Scientist: The target is bacterial gas vesicle protein K: MQRAARPPRWNADPEEVRRAVLKLVLTLVELIRQLLERQAIRRMEAGTLTDDETESVGLALMRLHETIQDLARDFDISPDELNLDLGPAGKLM

The starting minibinder is: PISIAELFGLLYGPAGDEELRENFDEVEEDYAEENPDVDPPLLAFFFEVLMFLFADFLRRYRRRRQ

Here is the predicted structure of the unmutated complex.
Amino acid sequence: MQRAARPPRWNADPEEVRRAVLKLVLTLVELIRQLLERQAIRRMEAGTLTDDETESVGLALMRLHETIQDLARDFDISPDELNLDLGPAGKLM
Amino acid sequence: PISIAELFGLLYGPAGDEELRENFDEVEEDYAEENPDVDPPLLAFFFEVLMFLFADFLRRYRRRRQ
């Protein structure tokens, strides 16, 4: 599918390339999380989710956020590099 | 627990393309504010490709539920 974007480097250290790819993938997953969070807020405010759905969505978003933070830590990627601010979900969870 | 794909389907399944576009535009704008060094045409292209892929996923997801 989409090839991973990486810096245009002539003879990059293999470890630097690995880190750049991991950073790109994690950035993409974080963008996906933000898309999900925004739609979840929209649906909750509109009242178009059941109570069970709201609970399931909230839990899934919390777990996704935690997984992203864990992966960023495991790969030694700072939150600043991924724009991993708290956002609305961070305040609620 | 539901998968990311199921979460997308639950949240975006009833939605029209307008809601997807609106959320995408907002996320792109926030990303651009946090990353001012990124070339704007490159950022716009990246987000257009991403939105195309998500829209394609949602069409396939909606078809499978029928």

Colleague: All structures and outcomes here come from comparing predicted interfaces, and none is measured.

Scientist: What does Y12T/N23E do to the binder?

Colleague: The modelled interface deteriorates sharply, so the starting design remains the incumbent. Binder Y12, in helix 1, lies against target L35 and Q39 and hydrogen-bonds to the L35 backbone. Binder N23, in helix 2, hydrogen-bonds to target Q39 and R42. Threonine probably cannot match tyrosine's reach, but this design has no reliable placement, and either replacement could be responsible.

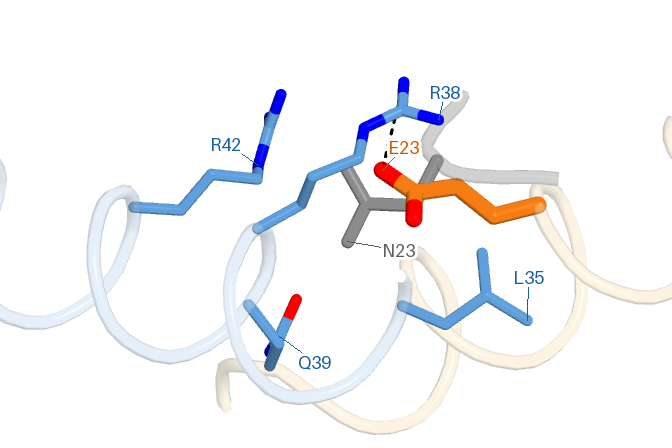
N23E is shown with target L35, R38, Q39 and R42, with the old side chain gray, the new one orange and target residues blue. Throughout, dashed lines are the polar contacts of just the one model drawn; only those that persist from model to model count as bonds in the text.

Scientist: How about D30E/F47I?

Colleague: It comes out about level, and neither replacement is kept. In helix 2, glutamate preserves the salt bridge from binder D30 to target R38. In helix 3, isoleucine touches target L31 as phenylalanine does. Conserving charge at one site and hydrophobicity at the other seems sufficient.

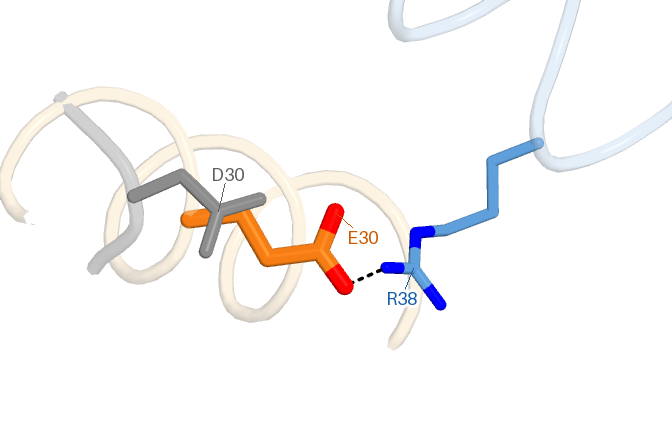
D30E is shown beside target R38.

Scientist: And E34R/A55L?

Colleague: This design comes out ahead in the prediction and becomes the incumbent. Binder E34, in helix 2, only grazes target loop residue N83, whereas the longer, positive arginine rests against it. Binder position 55, in helix 3, has no lasting target contact before or after. That points toward arginine, although the replacements are not separated.

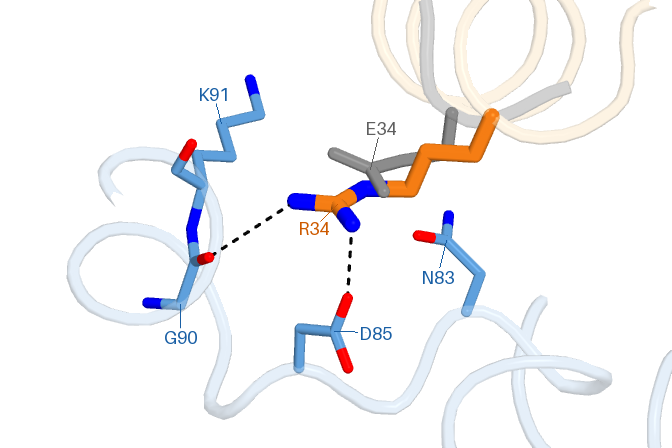
E34R is shown with target N83, D85, G90 and K91.

Scientist: What happens with F24W/Y31P?

Colleague: It falls far behind and is discarded. In the incumbent's helix 2, F24 covers target L35 and Y31 meets target T27. The new design cannot be placed with confidence. Proline may disrupt the helix, since it lacks a backbone hydrogen-bond donor, and the larger tryptophan may fit poorly.

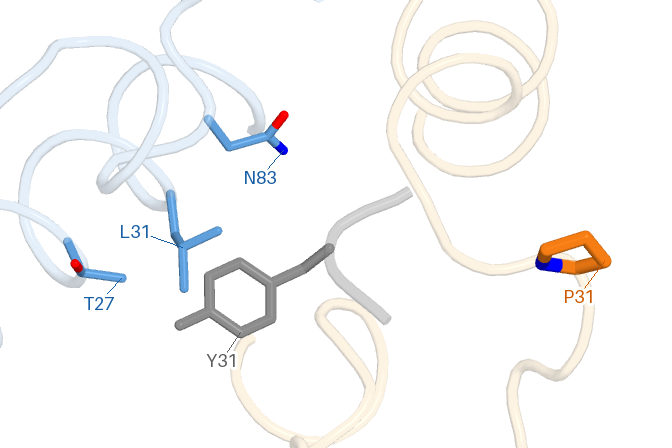
Y31P, overlaid on the earlier design's pose, is shown with target T27, L31 and N83.

Scientist: What about E26D/F47W?

Colleague: The modelled interface is essentially unchanged, so the incumbent stays. The shorter aspartate in helix 2 still forms a salt bridge with target R38, and tryptophan still meets target L31. Binder position 47 appears to accept bulky hydrophobic side chains of quite different shapes.

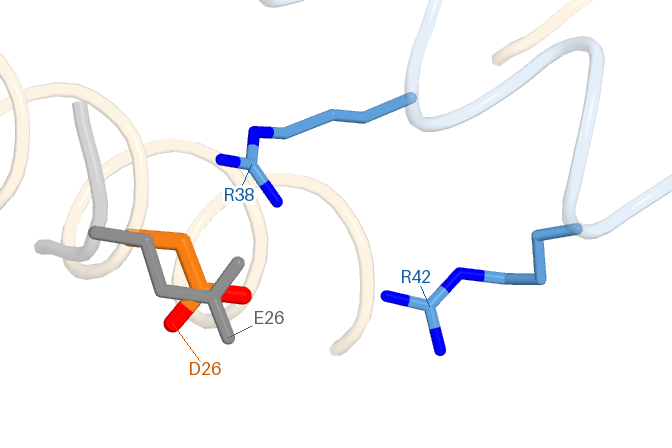
E26D is shown with target R38 and R42.

Scientist: How does L11M/E22H fare?

Colleague: It roughly ties and is not adopted. Binder L11, in helix 1, nestles among target L36, Q39, A40 and V57. Flexible methionine keeps those neighbours and adds target L49, but loses a backbone hydrogen bond to target R43. In helix 2, histidine turns binder E22's salt bridge with target R42 into simple contact. The gains and losses may cancel, or each may be minor.

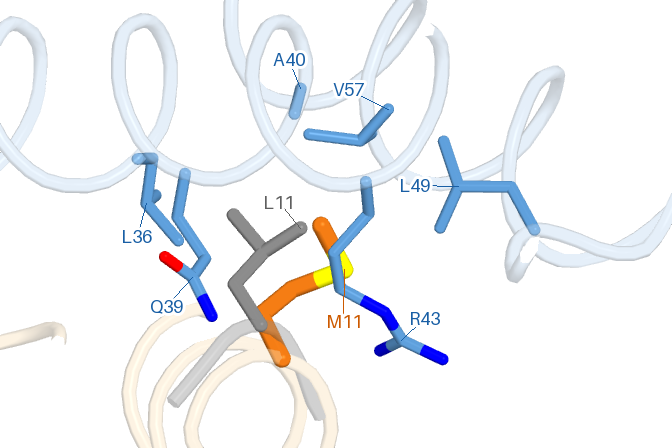
L11M is shown among target L36, Q39, A40, R43, L49 and V57.

Scientist: And P14G/R34E?

Colleague: The modelled interface deteriorates, so both are dropped. Returning to glutamate leaves binder position 34 hardly touching target N83, which supports the case for arginine. However, glycine also removes loop residue P14's faint contact with target R43 and could loosen that binder loop.

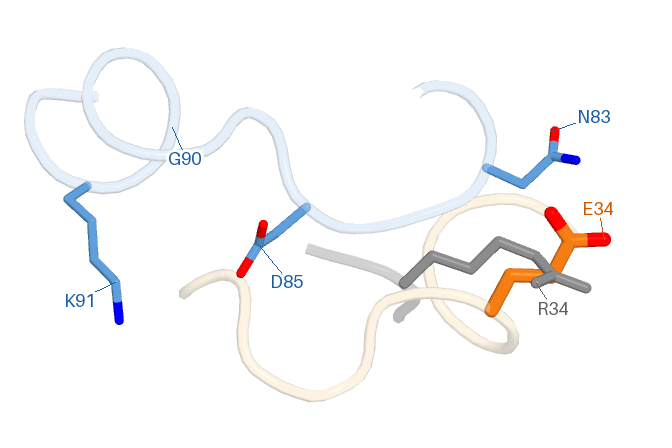
R34E is shown with target N83, D85, G90 and K91.

Scientist: What comes of R34K/F47V?

Colleague: It comes out behind, and the incumbent holds. Lysine makes a backbone hydrogen bond with target N83 and a salt bridge with target D85, which look favorable. Valine, though, loses the contact with target L31 that phenylalanine, isoleucine and tryptophan all maintain. It may simply be too short, though its effect is not isolated.

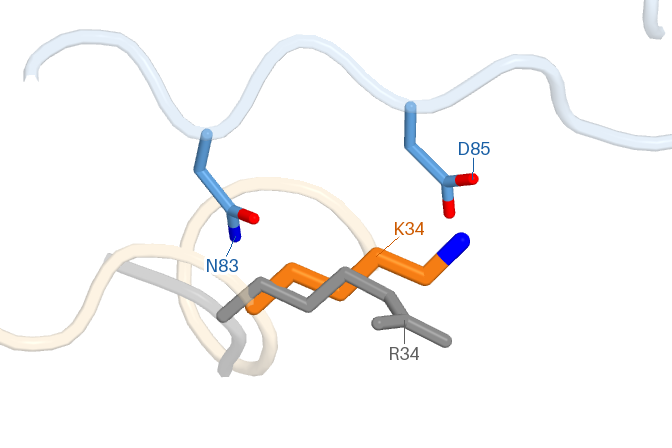
R34K is shown with target N83 and D85, with the old binder overlaid on the new pose.

Scientist: How about L11F/N23Q?

Colleague: The prediction puts it far behind, and it is set aside. No dependable arrangement emerges, so only the old contacts offer clues. A rigid ring may not suit the space around target L36, A40 and V57 that accepts leucine or methionine. Glutamine's extra carbon could also misplace the amide that binder N23 presents to target Q39 and R42.

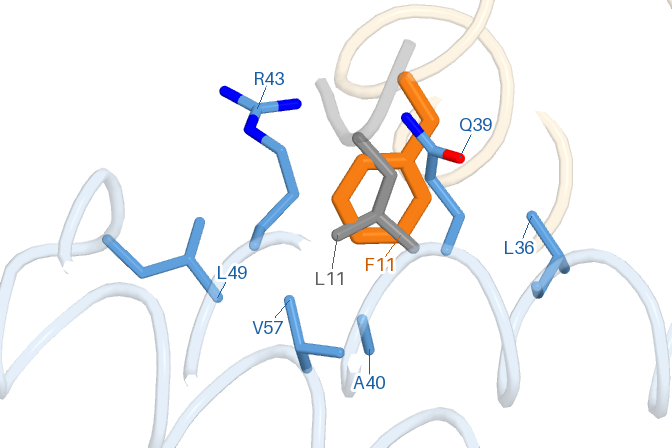
L11F is shown among target L36, Q39, A40, R43, L49 and V57.

Scientist: What does I2M/F45R do?

Colleague: The modelled interface improves, and both replacements carry forward. In the binder's opening loop, I2 brushes target A60, while methionine brushes both target S56 and A60. Binder position 45, in helix 3, makes no consistent target contact as either residue. These small differences do not explain the gain.

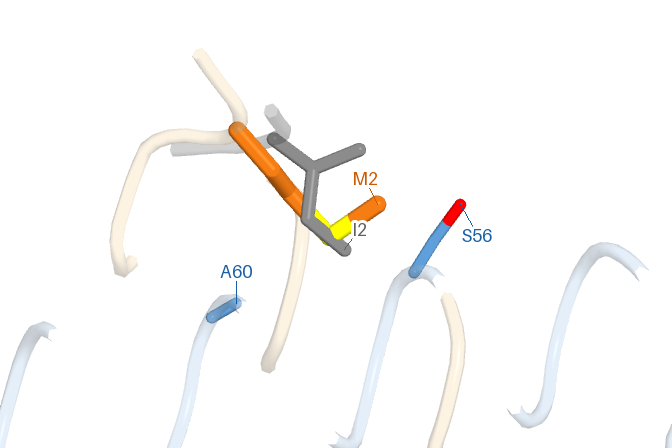
I2M is shown near target S56 and A60.

Scientist: And Y12M/N23Q?

Colleague: There is a large deterioration, so the incumbent stands. Methionine touches target L35 and L36 but lacks tyrosine's hydroxyl, and the hydrogen bond to the L35 backbone disappears. Glutamine stays against target R38 but loses the hydrogen bonds to target Q39 and R42. Both positions remain in contact, which suggests that precise polar geometry matters here, though I cannot apportion the loss.

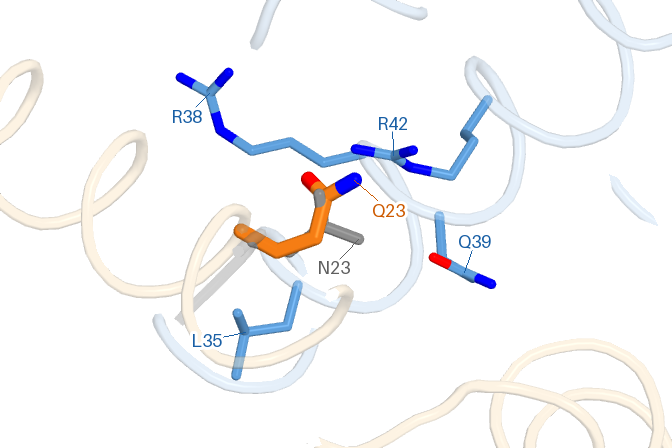
N23Q is shown with target L35, R38, Q39 and R42.

Scientist: Where does L7V/L11E land?

Colleague: Far behind, and neither is retained. Binder L7, in helix 1, lies across target L36, V57, A60 and L61, sharing a hydrophobic patch with binder L11. The new design's placement is uncertain, but valine would likely cover less of that patch, and glutamate would bring a charge that is costly to bury.

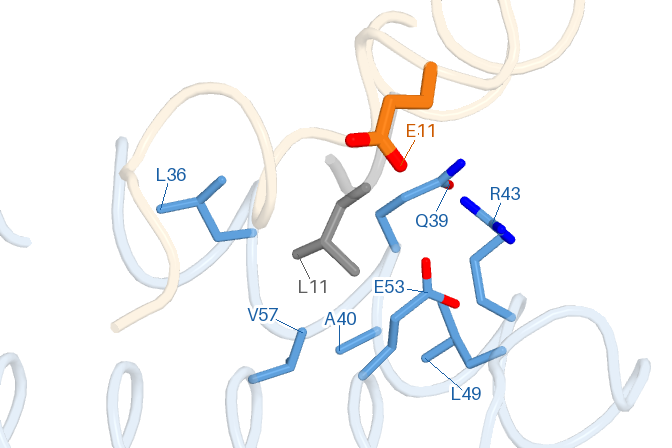
L11E, overlaid on the earlier design's pose, is shown with target residues including L36, A40, E53 and V57.

Scientist: What about L11N/P14Q?

Colleague: The modelled interface deteriorates greatly, and the design is dropped. Again there is no trustworthy pose. Asparagine is close to leucine in size but polar, so it probably suits target L36 and V57 poorly. Binder P14 only skims target R43, making its replacement the less likely cause.

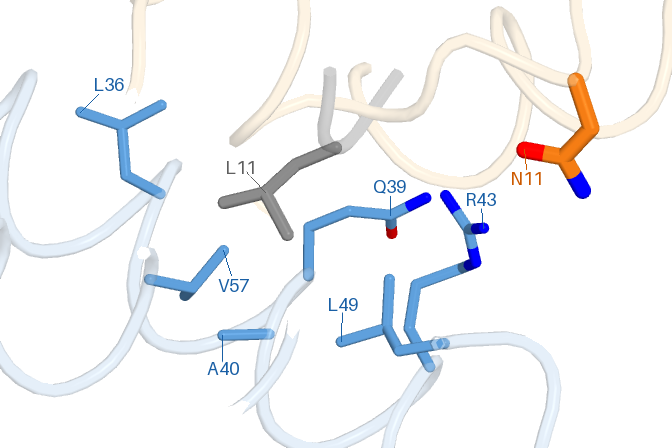
L11N, overlaid on the earlier design's pose, is shown with target residues including L36, Q39, A40 and V57.

Scientist: How does P14E/E19N compare?

Colleague: It is about even, leaving the incumbent in place. In helix 2, asparagine preserves binder E19's hydrogen bond to target Q39 and its contacts with target Q39 and R42, so a negative charge seems unnecessary there. Glutamate at binder position 14 finds no regular partner on the target.

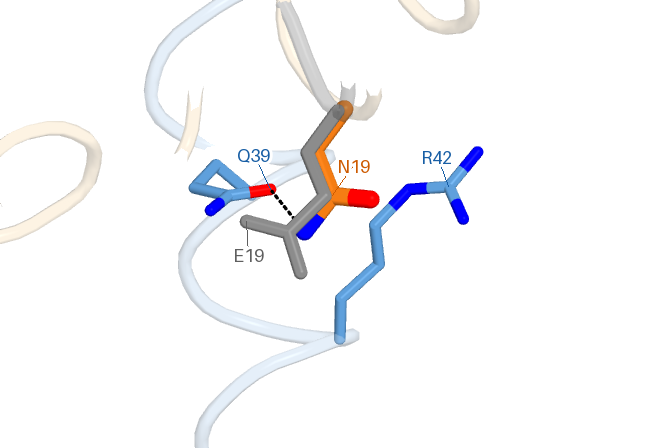
E19N is shown with target Q39 and R42.

Scientist: And L7M/G16P?

Colleague: This comes out ahead and takes over as incumbent. Methionine keeps target L36, A60 and L61 but gives up V57, while binder L11 gains target L49. Binder loop position 16 has no stable target contact either way. Proline might stiffen the loop, or methionine might let helix 1 settle differently, but the contacts do not decide between them.

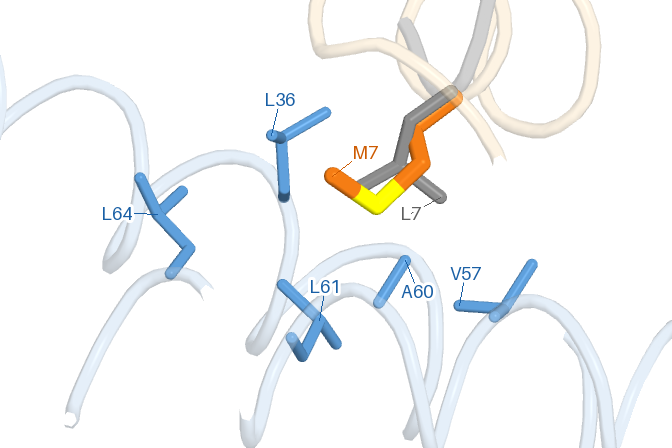
L7M is shown with target L36, V57, A60, L61 and L64.

Scientist: What happens with V27W/R34Y?

Colleague: It trails by a wide margin and is rejected. Binder V27, in helix 2, fits against target Q34 and L35. Tryptophan reaches target L31, R38, L84 and L86 and hydrogen-bonds to Q34, while tyrosine meets target P88 instead of N83. Meanwhile, binder Y12 loses its packing against target L35, as does binder E26 against target R38. The added bulk may disturb a better fit nearby.

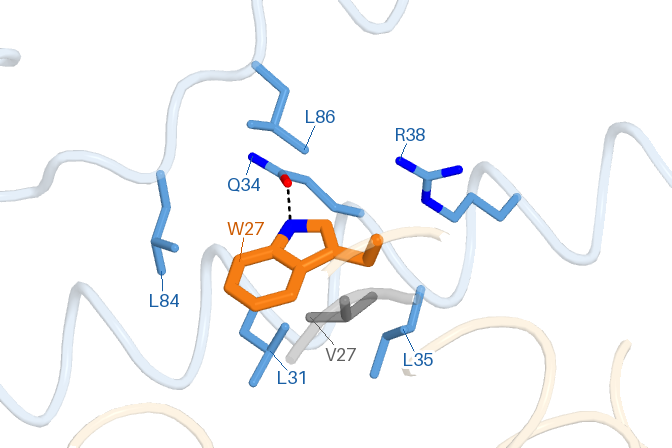
V27W is shown with target L31, Q34, L35, R38, L84 and L86.

Scientist: How about A15Q/F54L?

Colleague: The modelled interface improves, and both are kept. Binder loop residue A15 scarcely reaches target Q39, whereas the longer glutamine lies against target R43. In helix 3, binder F54 contacts target I32 and L35, while leucine only grazes L35. The new loop contact is a plausible source of the gain, but neither replacement appears alone.

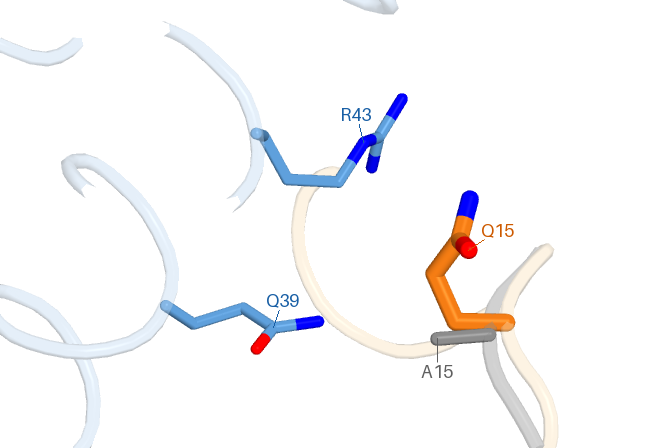
A15Q is shown with target Q39 and R43.

Scientist: Which design is best overall?

Colleague: The one combining I2M/L7M/A15Q/G16P/E34R/F45R/F54L/A55L. It is far ahead of the start in the prediction, with a confidently modelled interface. Its sequence is: PMSIAEMFGLLYGPQPDEELRENFDEVEEDYAERNPDVDPPLLARFFEVLMFLLLDFLRRYRRRRQ

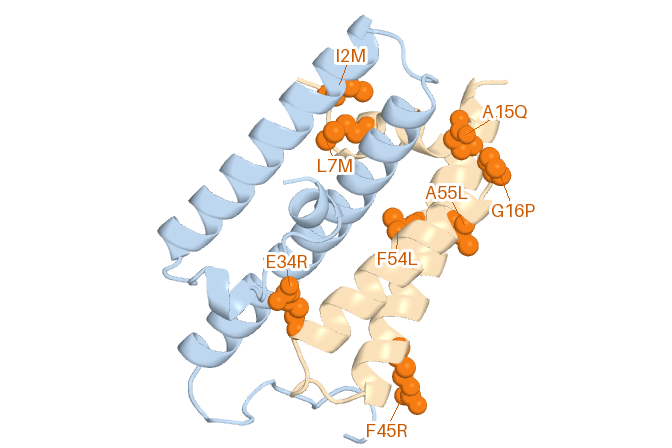
The final complex shows the target in pale blue and the binder in pale orange, with side chains that differ from the start as orange spheres.

Scientist: What does this target want from a binder?

Colleague: The predictions favor hydrophobic coverage beside well-placed polar groups. Binder positions 7 and 11 suit leucine or methionine against the patch formed by target L36, A40, V57 and L61. Binder Y12 and N23 supply hydrogen bonds to the target's L35 backbone, Q39 and R42, and every design replacing them falls far behind.

Acidic side chains at binder positions 26 and 30 pair with target R38, with either length tolerated. Position 47 suits a bulky hydrophobic residue against target L31. Arginine is favored at position 34, where it ends up forming a salt bridge with target D85.

Because replacements come in pairs, the cautions are inferences. The predictions argue against polar, charged or aromatic residues at binder position 11, valine at 47, proline within helix 2, and large aromatics at 27 and 34 together. Extra contacts seem a poor trade when they disturb the fit around target L35 and R38.